Scientist: The binder, a nanobody, covers a patch of loops, helices and strands on a nuclear transport factor 2 family protein from Micromonosporaceae.

The target is MTSDVGAQADKAYGLYLGGLRDGQWQGFHEVLADEVDLVWPYPPSAGHYTGADGRQKLMVFLDQFGDEGNRIVESEVLLRVIDGDRVIFEDHGKGTLFRRPYEGRHCIIFVMSDGRVAGFHEYTARVA

The starting nanobody is EVQLVESGGGLVQAGGSLRLSCVASGIDVSRVKMAWYRQPPGNERDWVATIWLRITFYADSVKGRFTVSRDNAKNTLYLQMNSLEPEDTATYYCWDDWDRIWGQGTLVTVSS

Structure prediction before any mutation:
């Protein structure tokens, strides 16, 4: 049992980026808490989901990014901030979505609890 | 070239139901984020509902009353609107989020 929130979040984030790169999400699913607070703040995909429903919705969402033609193969971490149990990752990703070139900027907040991701908040801006 | 053509609007009494259709060409509705927006008279367009692969999203004002869906074989997006209220009166637009293309719109008028 570890209290190093930063290290726990870094492990989870590495699994998350791995899932985006190769479509293999099992590792990231295993570091999700049983209940997840899931937030996407902006239309047209705005929503706030809690509990087991939040966990399930996040898993289903991420699995569809594993579909053929959806791969973020380059990621540059621009910022990492730790504030209590919240760890913020800002990154710049490049790859393919819907068989089209994708480039985007992402701000992802993990809320950590007992070594697992209990909150997932994502802000996305497509640059190209 | 992407084109979106909405249909199914009309006059309906409060409490009634209506189904809107958006026929797409030049894009595969099953693979991109597709949404419905509406523009009430004299106002800006407001987001209504979105379907993206296996996930749907709804504005709070329509949750439980509206359902977005699609028919991949017909390349068509649907909006099923139940329990309509006068406040739902608007021109409804189909939106292709990737290409940022609007349809021409279909007018829904809900009478009290």
């Amino acid at each position: 049992m570890t209290s190093d929130v930063g290290a726990q979040a870094d492990k989870a984030y590495g699994l998350y980026l791995g899932g985006l790169r190769d479509g293999q999400w099992q590792g990231f699913h295993e570091v999700l808490a049983d209940e997840v607070d899931l937030v996407w703040p902006y239309p047209p995909s705005a929503g706030h989901y809690t509990g087991a429903d939040g966990r399930q919705k996040l898993m289903v969402f991420l699995d569809q990014f594993g579909d053929e033609g959806n791969r973020i193969v380059e990621s540059e971490v621009l910022l990492r901030v730790i504030d209590g149990d919240r760890v913020i990752f800002e990154d710049h990703g490049k790859g393919t979505l819907f068989r089209r070139p994708y480039e985007g900027r992402h701000c992802i907040i993990f809320v950590m609890s007992d070594g697992r991701v209990a909150g997932f908040h994502e802000y996305t801006a497509r640059v190209a | 070239e992407v084109q979106l053509v909405e249909s199914g609007g009309g006059l309906v009494q409060a409490g009634g139901s209506l189904r809107l259709s958006c026929v797409a060409s030049g894009i595969d509705v099953s693979r991109v984020k597709m949404a419905w927006y509406r523009q009430p008279p004299g106002n800006e367009r407001d987001w209504v509902a979105t379907i993206w692969l296996r996930i749907t999203f709804y504005a709070d004002s329509v949750k439980g009353r509206f359902t977005v869906s699609r028919d991949n074989a017909k390349n068509t997006l649907y909006l099923q609107m139940n329990s309509l209220e006068p406040e739902d009166t608007a021109t409804y637009y189909c939106w292709d989020d990737w290409d940022r293309i609007w349809g021409q719109g279909t007018l829904v008028t809900v009478s009290s």

Colleague: All structures and outcomes here are computed, not measured. Numbering runs sequentially along each chain, without an antibody scheme. Each step is compared with the template, the best design so far.

Scientist: How is predicted binding affected by Trp52Phe and Leu53Tyr in CDR2?

Colleague: Positively, so this becomes the template. Phe52 keeps tryptophan's packing on target Phe61 and Phe98 and adds Gln64. Tyr53 gains a hydrogen bond to target Asp63, which also forms a salt bridge with binder Arg54. Either substitution could be responsible.

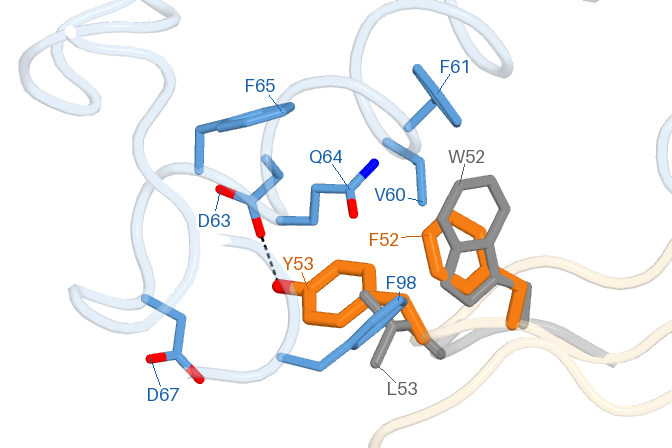
Trp52Phe and Leu53Tyr near target Phe61, Asp63 and Gln64, with old side chains gray, new ones orange and target residues blue. The close-ups each come from a single predicted structure, whose polar contacts are dashed; the discussion ignores those that don't recur across predictions.

Scientist: How does a variant with Arg54Gly, Ile55Met, Thr56Asp and Phe57Trp fare?

Colleague: Worse, in the prediction. Met55 and Trp57 spread onto target Tyr49, but binder positions 53 and 54 both let go of target Asp63, which may outweigh the added packing.

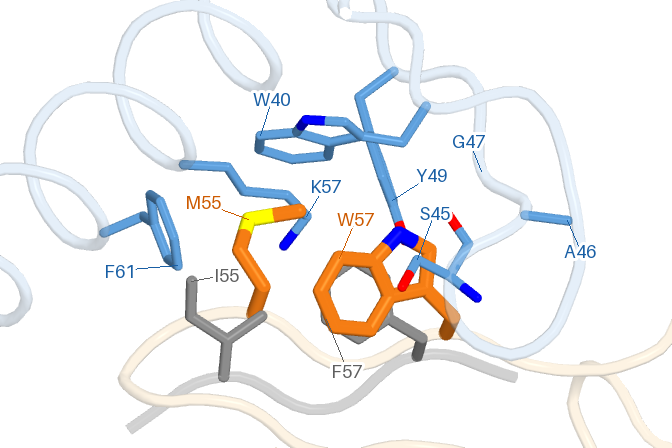
Ile55Met and Phe57Trp near target Trp40, Ser45 and Tyr49.

Scientist: Is Phe52Trp with Asp99Pro a gain, a loss or neutral?

Colleague: A large predicted loss. Trp52 keeps only target Phe61 of its three partners. In CDR3, proline gives up the salt bridge to target Arg100 and may also constrain the backbone.

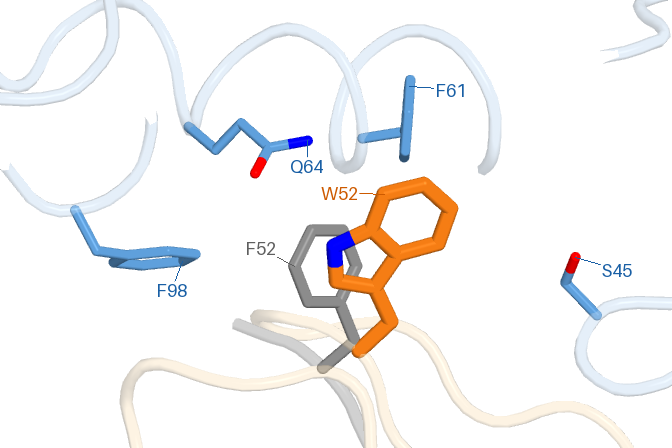
Phe52Trp near target Phe61, Gln64 and Phe98.

Scientist: What do Val32Leu and Asp99Ala do to binding?

Colleague: They are predicted to weaken it. In CDR1, leucine packs on target Phe98, which valine only grazes, but uncharged alanine cannot keep the bridge to target Arg100.

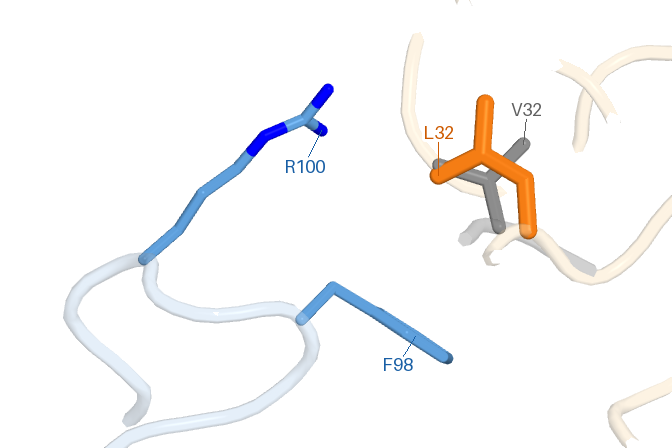
Val32Leu near target Phe98 and Arg100.

Scientist: How does the combination of Ile27His, Arg54Tyr, Thr56Val and Trp98Gly compare?

Colleague: Far worse in the model, with no reliable placement on the target. Glycine removes a ring that lies against target Leu97, Phe98, Arg100, Tyr102 and Arg126. That is a plausible cause, though Arg54's salt bridge goes too.

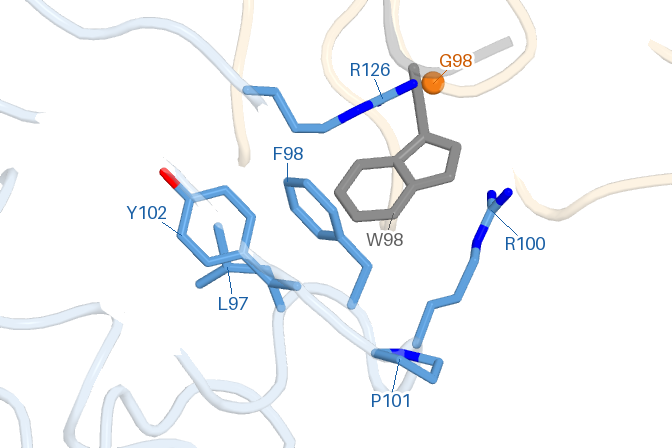
Trp98Gly, overlaid on the template's pose, near target Leu97, Phe98 and Arg126.

Scientist: How would you label Thr56Tyr with Asp99Tyr?

Colleague: A large computed loss. Position 56's backbone hydrogen bond moves from target Lys57 to Tyr49. Tyr99 hydrogen-bonds to target Arg100, perhaps a poor replacement for aspartate's charge pairing.

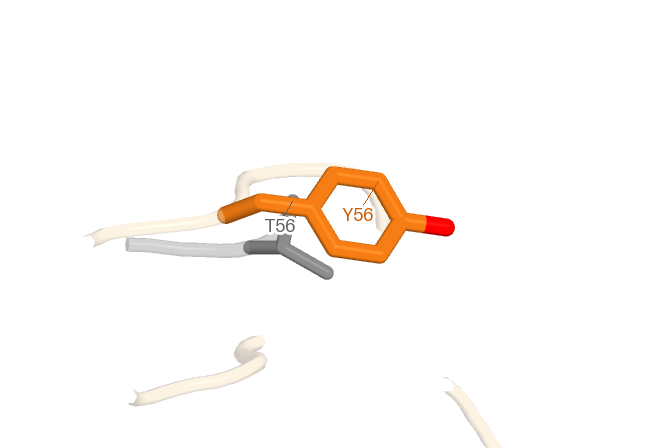
Thr56Tyr, with no target residue close enough to be drawn.

Scientist: How do Tyr53Ser and Asp97Tyr affect predicted binding?

Colleague: Negatively. Ser53 trades target Asp63 and Gln64 for Glu68, and binder Arg54 loses its salt bridge. In CDR3, Tyr97 packs on target Phe98, whereas aspartate lies against Pro44. The new contacts apparently don't repay the old.

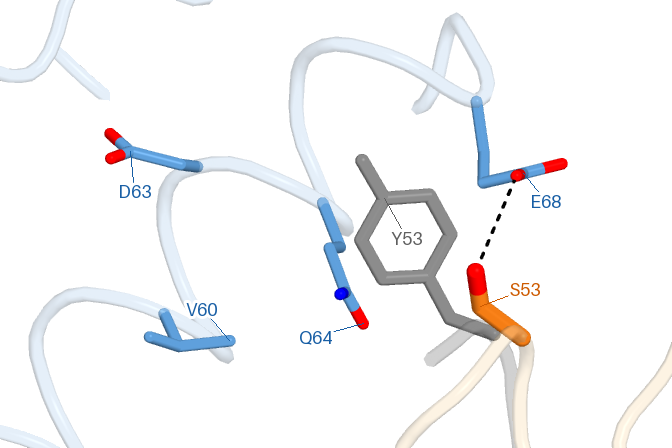
Tyr53Ser near target Asp63, Gln64 and Glu68.

Scientist: How does Ala35Phe fare against the template?

Colleague: Far worse, with no convincing complex predicted. This CDR1 alanine only brushes target Pro44, around which binder Trp47 and Thr50 already pack. There is probably no room for a ring.

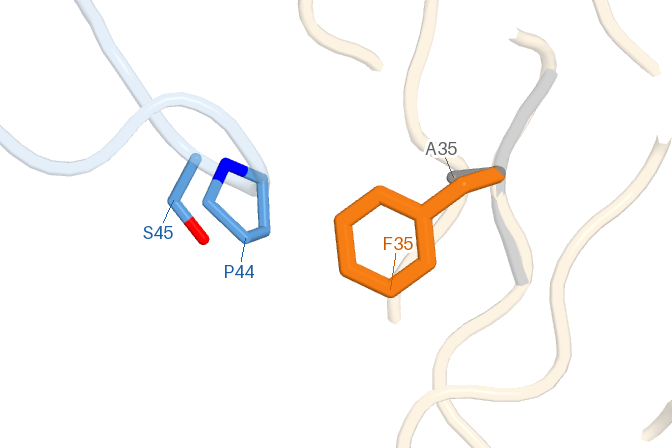
Ala35Phe near target Pro44 and Ser45.

Scientist: Gain, loss or neutral for Tyr53Arg?

Colleague: A predicted loss. Arginine still touches target Gln64 and forms a salt bridge with Asp67, but gives up tyrosine's packing and hydrogen bond at Asp63. An exposed charge pair on a flexible side chain may be worth less.

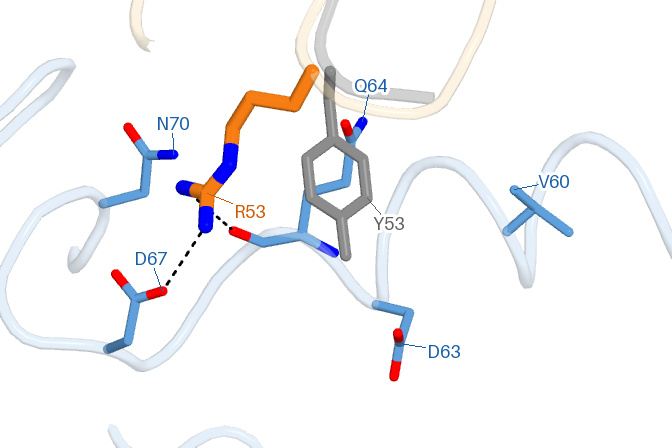
Tyr53Arg near target Asp63, Gln64 and Asp67.

Scientist: How is binding affected by Ile55Pro, Thr56Val, Tyr58Leu and Asp99Gly?

Colleague: Very negatively in the prediction, which settles on no trustworthy pose. Proline might distort CDR2 where isoleucine meets target Val60 and Phe61, and glycine cannot bridge to target Arg100. The causes can't be separated.

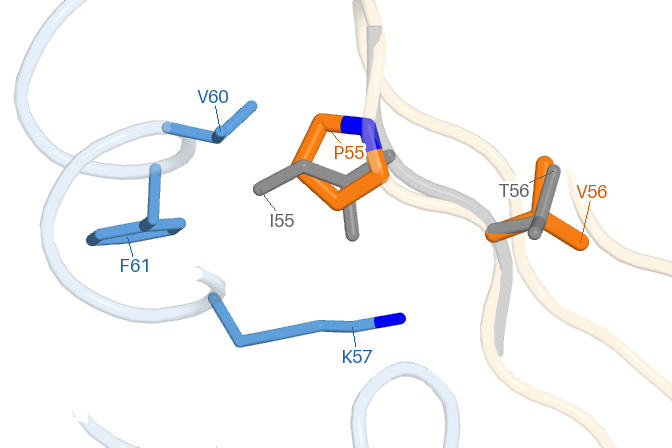
Ile55Pro and Thr56Val, overlaid on the template's pose, near target Lys57, Val60 and Phe61.

Scientist: How does Trp98Tyr compare?

Colleague: It is predicted to fare better, and becomes the template. The smaller ring packs less widely, but keeps target Arg100 and the backbone hydrogen bond to Arg126. It adds a hydrogen bond to the backbone of target Pro101, suggesting that a well-placed hydroxyl matters more here than bulk.

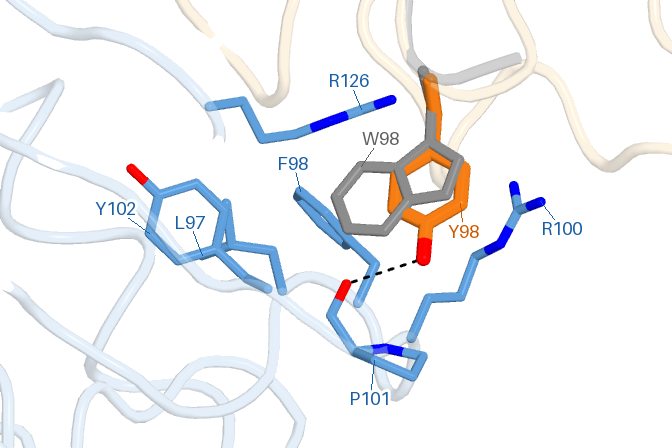
Trp98Tyr near target Arg100, Pro101 and Arg126.

Scientist: What label do Val32Asp and Lys33Tyr get?

Colleague: Loss, as modelled. Asp32 bridges to target Arg100, and Tyr33 packs on Pro44, Phe61 and Phe98. However, lysine's hydrogen bond to target Ser45 goes, and binder Tyr53 and Arg54 lose Asp63, so gains in CDR1 may come at CDR2's expense.

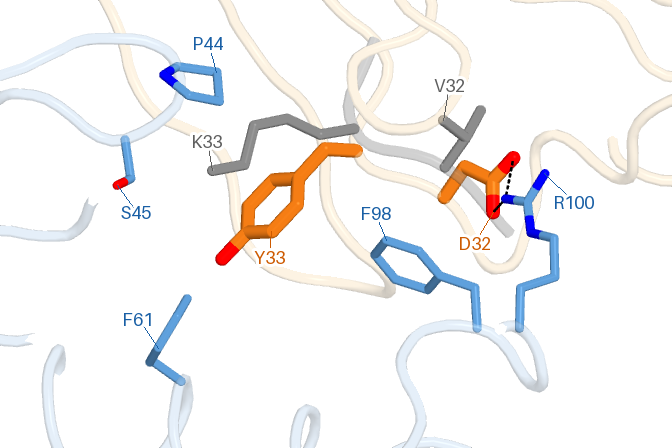
Val32Asp and Lys33Tyr near target Pro44, Phe61, Phe98 and Arg100.

Scientist: What happens to predicted binding with Val32Asp and Ile55Ser?

Colleague: It weakens. Asp32 again pairs with target Arg100, while Ser55 exchanges packing on Phe61 for hydrogen bonds to Gln64. Binder Tyr53 and Arg54 again lose target Asp63, a possible cause.

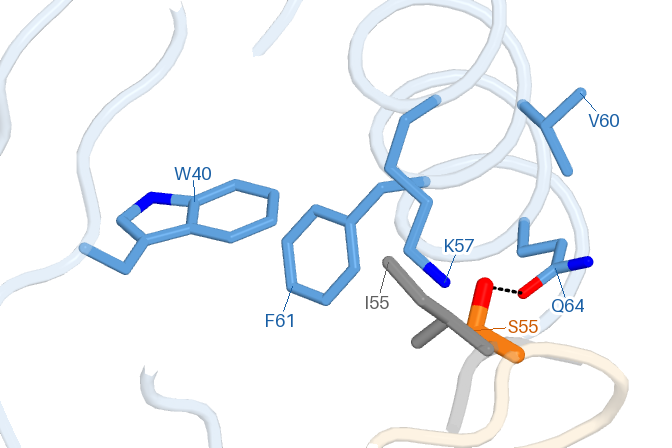
Ile55Ser near target Phe61 and Gln64.

Scientist: How does Phe52Ser with Arg100Glu fare?

Colleague: Worse, by prediction. In CDR3, glutamate turns a like-charge encounter with target Arg126 into a salt bridge. But serine is too small to replace the ring's packing on target Phe61, Gln64 and Phe98, probably the greater effect.

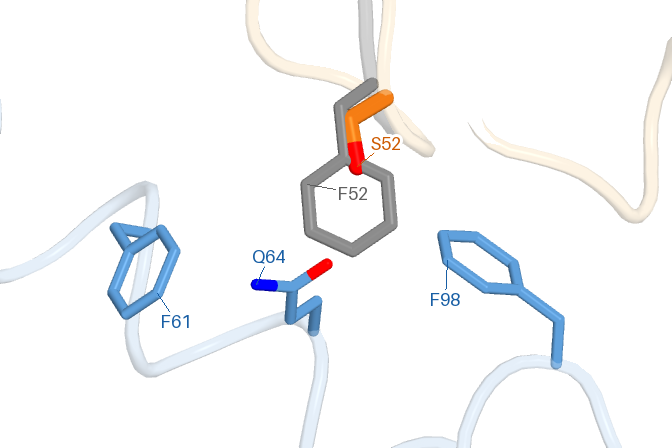
Phe52Ser near target Phe61, Gln64 and Phe98.

Scientist: How would you label Val32Asp, Lys33Tyr, Tyr53Gly and Asp97Thr together?

Colleague: A predicted gain, and the new template. Asp32 packs on target Phe98, and Tyr33 on Pro44, Leu97 and Phe98. The Asp63 contacts go, but binder Phe52 gains target Phe65, Leu97 and a backbone hydrogen bond to Gln64. The first two substitutions lose as a pair, so Gly53, Thr97 or both make the difference. Both make little contact; glycine may let CDR2 settle closer.

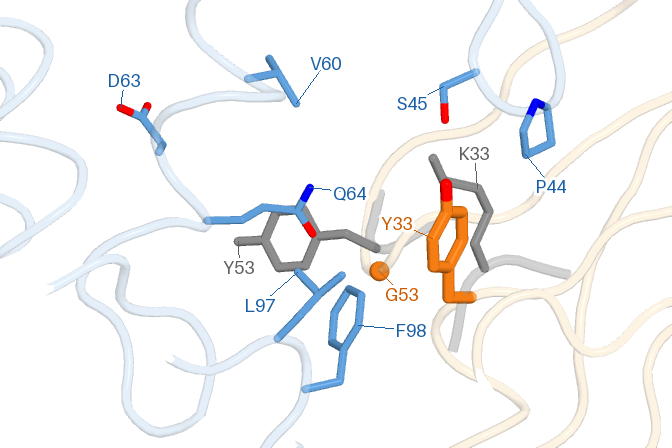
Lys33Tyr and Tyr53Gly near target Pro44, Gln64, Leu97 and Phe98.

Scientist: How do Ser30Asp and Ile55Ser affect binding?

Colleague: Positively in the model, and both are carried forward. In CDR1, Asp30 forms a salt bridge with target Arg99, where serine only skims Arg100. Ser55 trades packing on target Lys57, Val60 and Phe61 for a hydrogen bond to Gln64. Ile55Ser appears in an earlier loss, so its companions seem to matter.

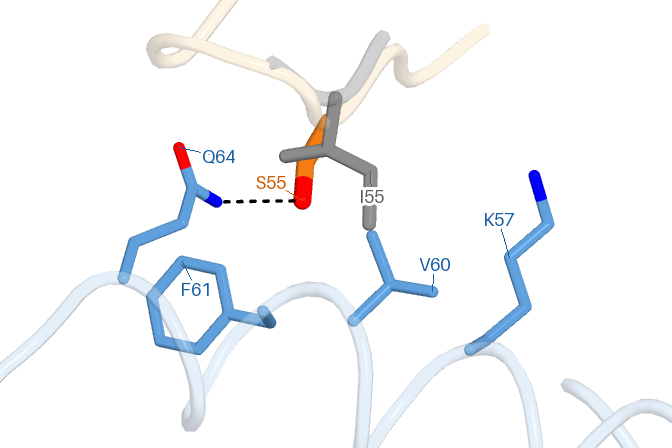
Ile55Ser near target Lys57, Val60, Phe61 and Gln64.

Scientist: How does a variant with Asp30Ser, Tyr33Lys, Ser55Ile and Arg100Glu compare?

Colleague: It is predicted to fare worse. The three reversions remove the bridge to target Arg99, position 33's packing on Pro44 and Leu97, and the hydrogen bond from position 55 to Gln64. Binder Glu100 finds no lasting partner.

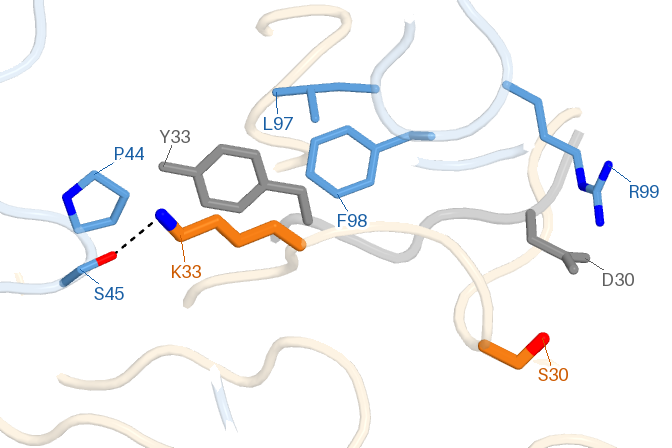
Asp30Ser and Tyr33Lys near target Pro44, Leu97 and Arg99.

Scientist: Is Ser55Leu a gain, a loss or neutral?

Colleague: A large predicted loss. Leucine packs on target Val60 and Phe61 but cannot keep serine's hydrogen bond to Gln64. Binder Tyr33 and Phe52 also lose target Leu97, so its bulk may shift the whole fit.

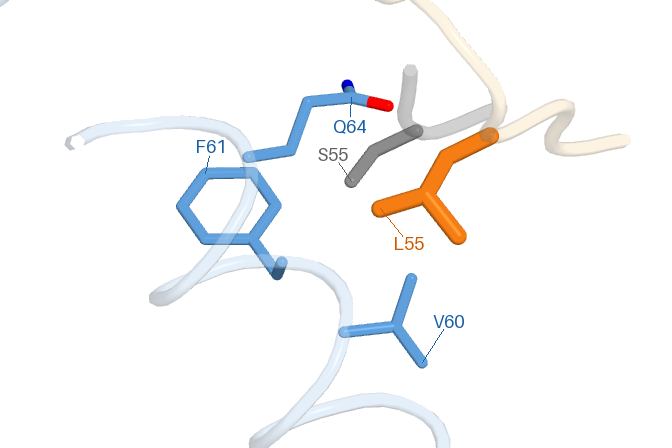
Ser55Leu near target Val60, Phe61 and Gln64.

Scientist: How is predicted binding affected by Asp30Asn and Ser55Arg?

Colleague: Very negatively, with no dependable pose. Asparagine lacks the charge to pair with target Arg99, and arginine puts a long, positive side chain near target Lys57. Either could contribute.

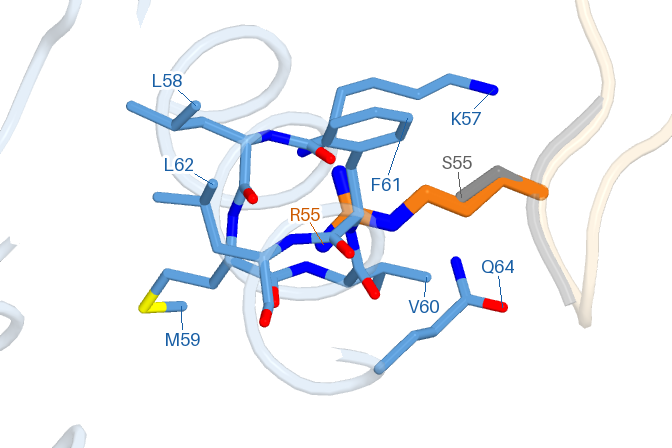
Ser55Arg, overlaid on the template's pose, near target Lys57, Phe61 and Gln64.

Scientist: Which design comes out best overall?

Colleague: The current template, with Ser30Asp, Val32Asp, Lys33Tyr, Trp52Phe, Leu53Gly, Ile55Ser, Asp97Thr and Trp98Tyr. It is predicted to bind far better than the start, with a confidently modelled interface.

Its sequence is EVQLVESGGGLVQAGGSLRLSCVASGIDVDRDYMAWYRQPPGNERDWVATIFGRSTFYADSVKGRFTVSRDNAKNTLYLQMNSLEPEDTATYYCWDTYDRIWGQGTLVTVSS

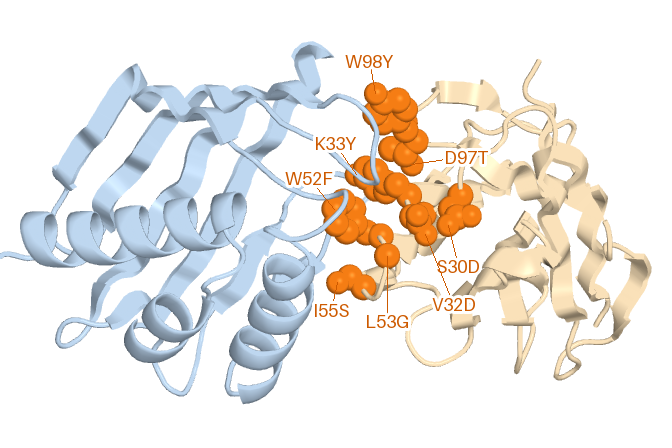
The whole final complex, with the target pale blue, the binder pale orange and side chains that differ from the start as orange spheres.

Scientist: What does this target want from a binder?

Colleague: The predictions favor aromatic rings at binder positions 33 and 52, which between them cover target Pro44, Phe61, Phe65, Leu97 and Phe98, and tyrosine at 98 to reach the backbone of target Pro101. Binder Trp47, Thr50 and Phe57 hold the target's stretch from Trp40 to Ala46.

They favor aspartates at 30 and 99, facing target Arg99 and Arg100, although neither is changed alone. With Tyr33 present, they favor a compact CDR2, with glycine at 53 and serine at 55 bonding to target Gln64. They disfavor bulk at 35, leucine at 55, and combinations that strip the ring from 52 or 98. A new salt bridge is no guarantee either, since several variants gain one and are still predicted to bind worse.